# Nanobody substitutions against a RelE/StbE toxin

The target was an addiction module toxin of the RelE/StbE family from the Terrabacteria group.

Target sequence: MDYKIEFSKKAKKQFKSLPKLFQERLAPQINALASNPRPRGSIQLSGVEEDVYRIRVGDYRIVYEIYDKILLVWIIEMGHRREVYRKK

Starting nanobody, numbered sequentially along the chain: QVQLQESGGGLVQAGDSLRLSCAASGRTIDKYLMGWFRQAPGKEREFVAASLFRTKYADSVKGRFTISRNNAKNTVYLQMNSLKPEDTAVYYCVASEDGYTGRFVRGEGYNYWGQGTQVTVSS

Predicted starting complex, target first:
């Protein structure tokens, strides 16, 4: 079952702002969500909508929503887990 | 930058129907989370409906209200059927470019608000 991957405007900006090396590291992990949107190690976010998940790739996190009925993964945001300290 | 303008409010009788429109300008809304909030006098704003790739409704309006959009016209609609006096409120169109329905339902993550349109339902 293959899901379509779509980016929110925020997530698209965040991805494009990453150094090229990190884009190359993250892209395969994002694309892998198309065939497995709930991979081992994914965490459903508590206290929010039940279909919102987070995965980690190194020090980066990717937050996304799964729409099973239309086979869509909606990438909401991404960033370094220490983003609060690095916002400059 | 998105500007939102609501229209279609008015005074109606209980049981009537009314359709609200929200014209968006500045940017296309096809990937924006769009929705409606309402506020009755002396009360906090409350969630009514939201639409992105799915729709969500407050329990108080489920089955009576329908949110829809026409991306070609850059417009969002709220069809309100079987109106009740408790539906009386100012209705606000809202938009978020980076939200998801759960965050929006909890009143978080909205970027843009319309000016509101009054809906009054008399008994």

All structures and binding changes described here were predicted by computation, not observed in experiments.

## The CDR2 and CDR3 side chains

The first variant combined F53W in CDR2 with T101D in CDR3 and ranked lower than its parent sequence, the starting nanobody. F53 had rested against the target's Y67, I70, L72 and W74, while T101 grazed its E65. Tryptophan may have been too bulky, or aspartate repelled by E65, but the variant could not be placed reliably.

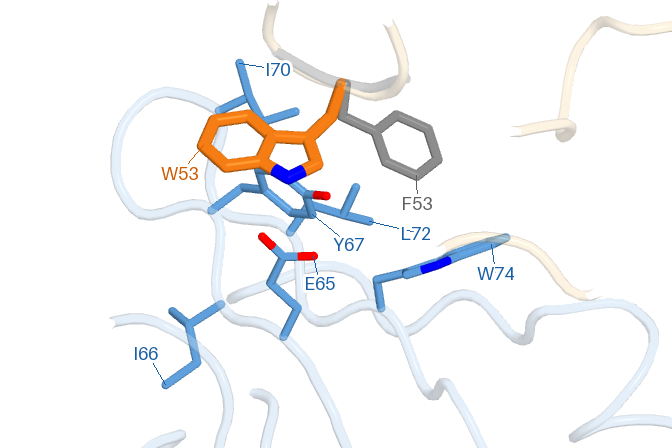
F53W overlaid on the parent's pose near target Y67, I70, L72 and W74, with the old side chain gray, the new one orange and target residues blue. Each close-up shows one of several predicted models, with close polar atoms joined by dashes; some don't hold up in repeat predictions, and the text doesn't count them.

F53I with R54H, both in CDR2, was predicted to bind worse. R54 had formed salt bridges with target D51 and E65, which a shorter, mostly neutral histidine would struggle to keep, and isoleucine lacks the flat ring of F53. The new pose was uncertain.

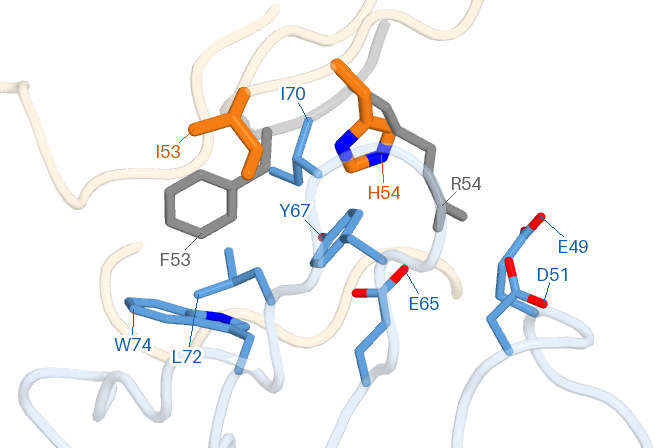
F53I and R54H overlaid on the parent's pose near target D51, E65, Y67 and W74.

With G99A, Y100R and T101S in CDR3, predicted affinity decreased. Y100 had lain against target E49, V52 and I76, and its neighbors made only glancing contacts. Arginine may suit that partly hydrophobic surface poorly, though no dependable pose emerged.

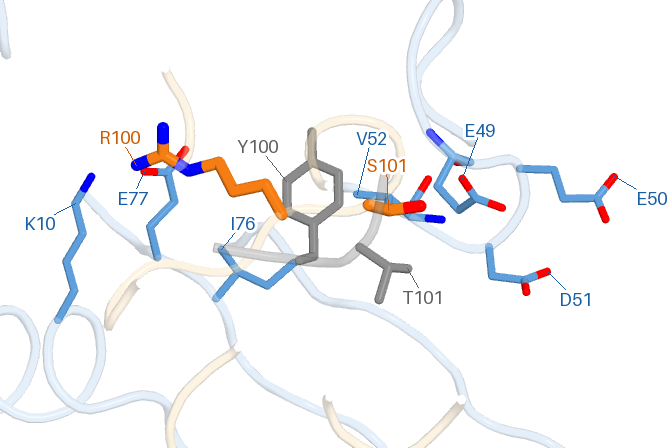
Y100R and T101S overlaid on the parent's pose near target E49, V52 and I76.

The combination of F53Y, Y100R and G102R also ranked lower. It altered both aromatic residues and put a long side chain where glycine had brushed target E49. Positive charge near an acidic loop was evidently not enough, and the binding mode was unresolved. The starting nanobody remained the parent sequence.

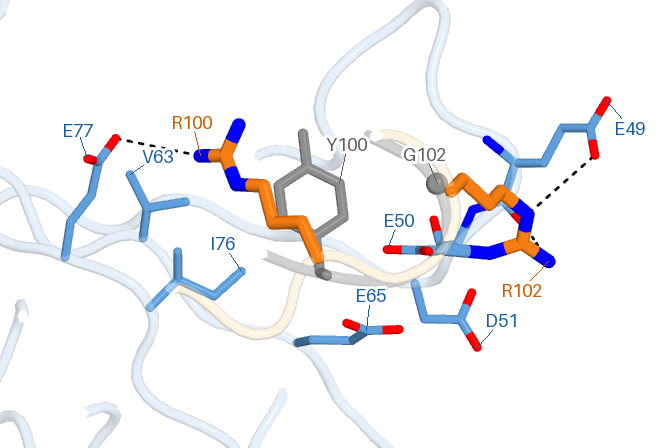
Y100R and G102R near target E49, E50, D51 and E65.

## CDR1, CDR3 and the target helix

Y32Q, alone in CDR1, produced a large increase in predicted affinity and became the parent sequence. Y32 had hydrogen-bonded to K9 in the target's helix, whereas glutamine held no stable contact. The binder's R27 now leaned against K9, and its R54 lost the salt bridge to target D51. These changes did not readily explain the gain, although removing the ring may have made room around K9.

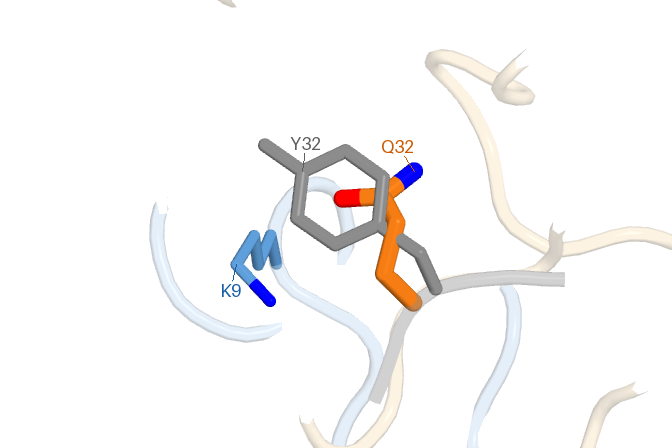
Y32Q beside target K9.

Next came R27Y in CDR1 with T101I and Y110D in CDR3, which ranked higher and were carried forward. Y27 kept the contact with target K9 without arginine's like charge, while I101 and D110 only brushed target Y67 and K10, respectively. The binder's E97 gained a backbone-to-backbone hydrogen bond with K9, its Q32 settled against the same lysine, and its R54 paired with target E50. Relief of repulsion was plausible, but no substitution was isolated.

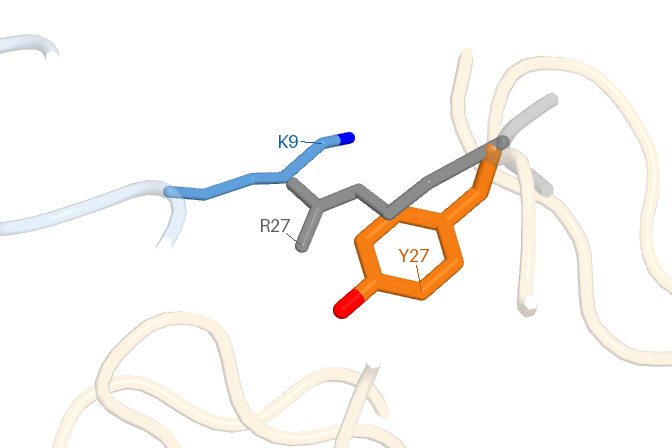
R27Y beside target K9.

Y27R, K31I and the CDR3 substitution E108D were together predicted to bind far worse. Position 27 lost its contact with target K9, position 31 its salt bridge to target E6, and E97 its backbone bond to K9. D108 reached target K88, which apparently did not compensate for the loosened hold on the helix.

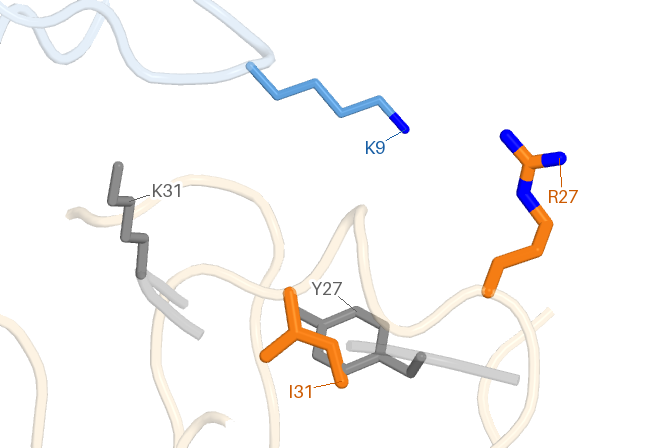
K31I and Y27R near target K9, with the parent laid onto the variant's pose.

For the CDR3 set D98S, G99N and D110N, predicted affinity decreased sharply. D98 had lain against target K10, D110 had grazed it, and the G99 backbone had hydrogen-bonded to target W74. The replacements made faint contacts at most. The pose shifted, bringing Y100 to target V63 and E77 but pulling Y27 and E97 off K9. Losing the acidic groups near K10, or glycine's flexibility, could have been responsible.

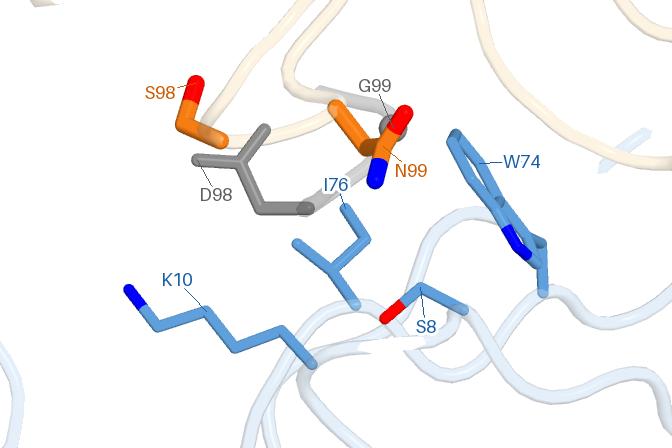
D98S and G99N near target S8, K10, W74 and I76.

A variant carrying Y27R, K31Y and V105A ranked lower. Y31 traded the salt bridge to target E6 for a hydrogen bond to K4 and packing against E6 and W74, while CDR3 position 105 stayed out of contact. R27 touched target K9 but put like charges together, which may explain why E97 again lost its backbone bond there. The parent sequence was kept.

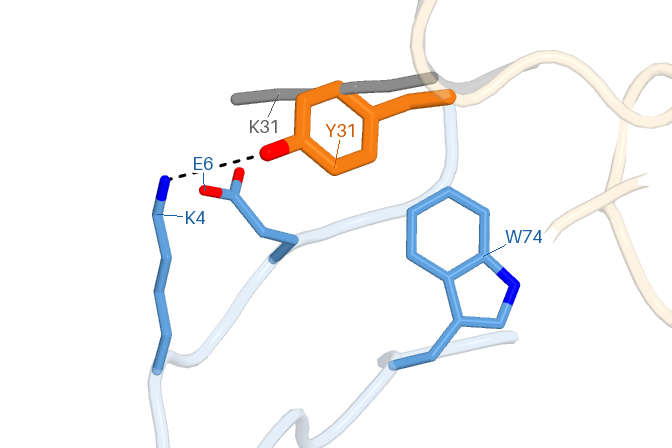
K31Y near target K4, E6 and W74.

## The loops around target W74

L52G in CDR2 and R103H in CDR3 were predicted to bind far better, and this variant became the parent sequence. L52 had pressed against target W74, which glycine did not touch. R103 had paired with target E77 but lain near the like-charged K10, whereas histidine only skimmed I76 and E77. The binder's R54 and K56 lost salt bridges to the target's acidic loop, yet E97 gained contact with K10, and D98 gained a backbone hydrogen bond to W74 and contact with I76. Less bulk and less positive charge may have let CDR3 sit closer.

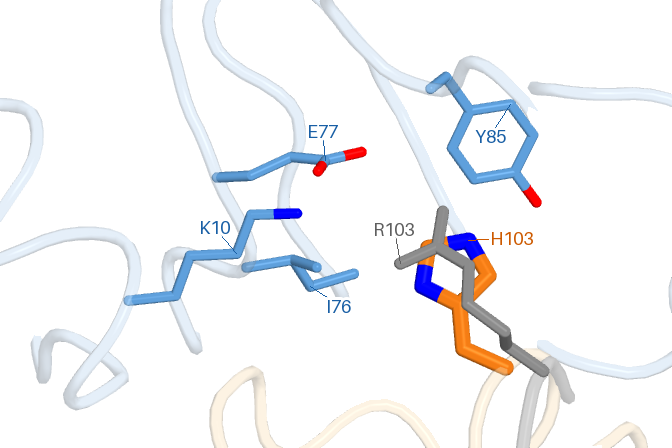
R103H near target K10, I76 and E77.

Combining Y27R, K31I and V105A caused a large decrease in predicted affinity. Both CDR1 positions lost their target contacts, and position 105 still had none. E97 gained a salt bridge to target K9 but gave up its backbone bonds to K9 and K10. Every variant that restored R27 had now disturbed this backbone pairing, implicating the arginine without isolating it.

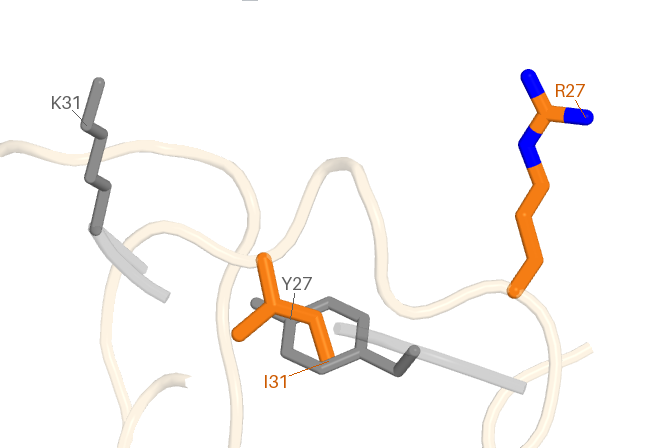
K31I and Y27R, with the parent laid onto the variant's pose and no target residue close enough to be drawn.

I101V left predicted affinity essentially unchanged and was not retained. Valine lay against target E50 as isoleucine had, and the binder's K56 gained a salt bridge to that glutamate. Isoleucine's extra carbon seemed dispensable.

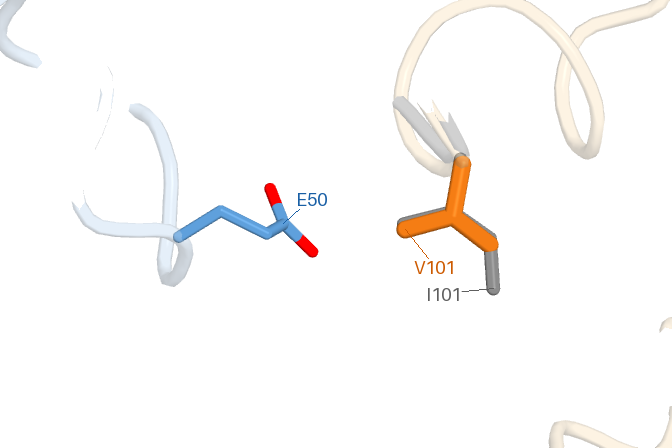
I101V beside target E50.

## CDR3 across the helix and strand

Q32A, D98T and G99A together ranked far lower. Q32 and G99 had only grazed the target, but D98 had spanned its K10, W74 and I76. Branched threonine or the added methyl at position 99 may have distorted the loop, although the modelled complex was too uncertain to tell.

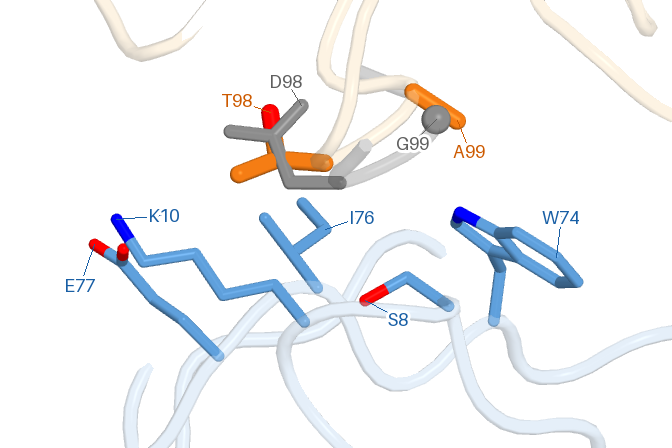
D98T and G99A near target K10, W74 and I76.

The variant with E97A, Y100F and E108Y was predicted to bind far worse. Alanine could not reproduce E97's salt bridge to target K13, and phenylalanine lacked the hydroxyl that likely supplied Y100's hydrogen bond to target E50. E108 had held no lasting contact. Either polar loss might have mattered, but no reliable pose was obtained.

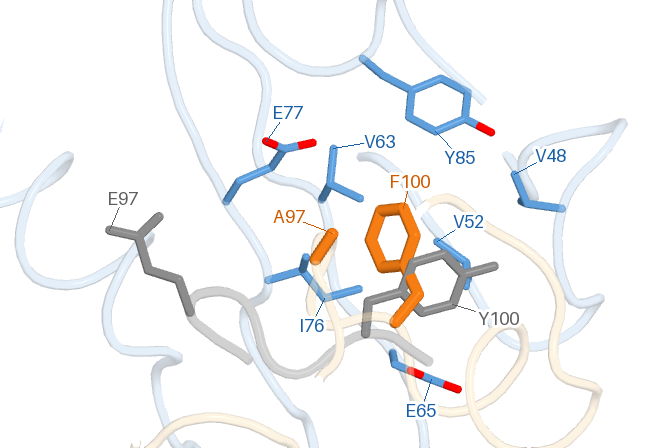
Y100F and E97A, with target V52, I76 and E77 among the residues drawn.

With E97D, I101K and H103F, all in CDR3, predicted affinity decreased greatly. Aspartate kept the charge of E97 but may have been too short to reach target K13. Lysine beside target E50 and a larger ring near I76 and E77 were competing explanations, which the uncertain pose could not separate. The parent sequence stayed as it was.

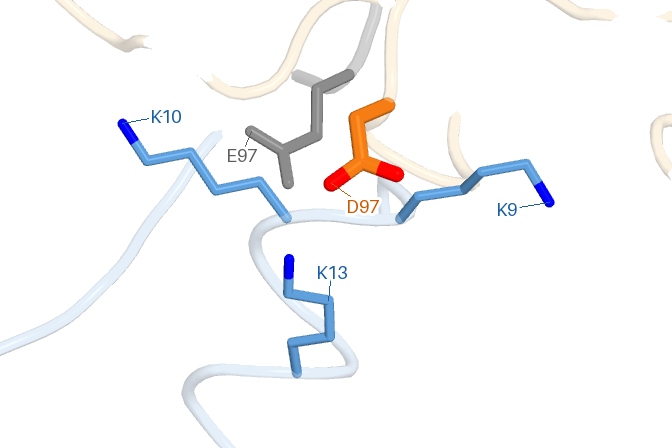
E97D overlaid on the parent's pose near target K9, K10 and K13.

## Binder positions 31, 52 and 108

K31I on its own ranked about level with the parent sequence and was not adopted. The salt bridge to target E6 gave way to hydrophobic contact with W74. This suggested that K31I had not been the main liability in the earlier combinations with Y27R.

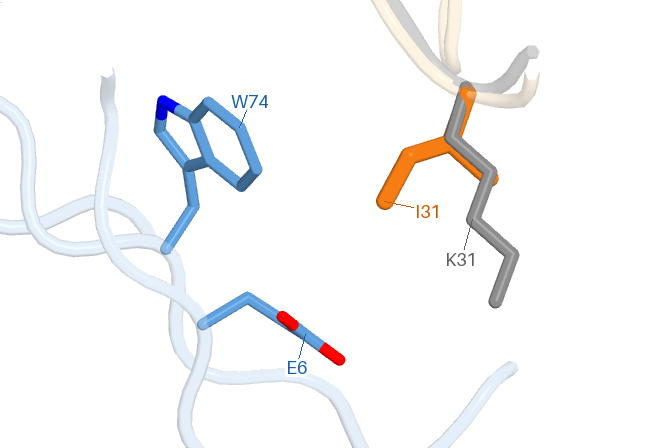
K31I near target E6 and W74.

G52L with E108D was predicted to bind far worse. Leucine returned to target W74, while D108 made no stable contact. The backbone hydrogen bond to W74 moved from D98 back to G99, and E97 lost its bond to target K9 and its packing against K10. The leucine appeared to push CDR3 out of position.

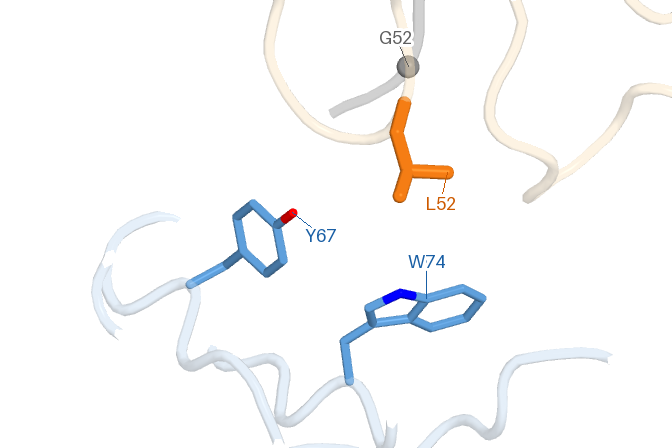
G52L near target Y67 and W74.

Pairing K31I with E108D made no appreciable difference to predicted affinity, so the parent sequence was kept. I31 lost the salt bridge to target E6 and just brushed K9, the binder's E97 gained packing against K9, and D108 remained clear of the target. Tolerance of E108D here pointed to G52L as the cause of the preceding loss.

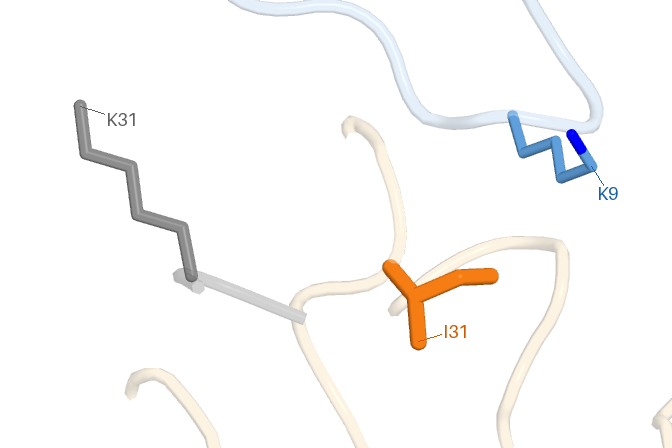
K31I near target K9, with the parent laid onto the variant's pose.

## What the predictions favor

The best design carried R27Y, Y32Q, L52G, T101I, R103H and Y110D. It ranked far higher than the starting nanobody, and its interface was predicted with confidence.

Final sequence: QVQLQESGGGLVQAGDSLRLSCAASGYTIDKQLMGWFRQAPGKEREFVAASGFRTKYADSVKGRFTISRNNAKNTVYLQMNSLKPEDTAVYYCVASEDGYIGHFVRGEGDNYWGQGTQVTVSS

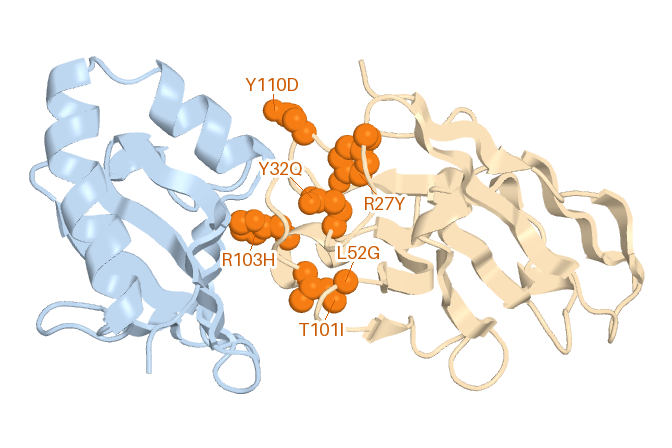
The whole final complex, with the target pale blue, the binder pale orange and the side chains that differ from the start as orange spheres.

At the target's lysine-rich helix, the predictions favored an uncharged ring at binder position 27 against K9, and glutamate at 97, bonding through its backbone to K9 and K10 and through its charge to K13. D98 and a flexible G99 continued the loop across target W74 and I76. The binder's F53 covered the hydrophobic patch of Y67, I70, L72 and W74, its R54 paired with E65, and its Y100 met E50, V52 and I76. These preferences rested on modelled contacts and combined substitutions, so individual contributions remained uncertain.

Elsewhere, smaller side chains were favored: glutamine over tyrosine at binder position 32 and, less directly, glycine over leucine at 52. Position 31 accepted lysine or isoleucine, and 101 accepted isoleucine or valine. The predictions argued against positive binder charge near target K9 and K10, against bulk at position 52, and against any new contact gained at the cost of CDR3's backbone bonds to the target.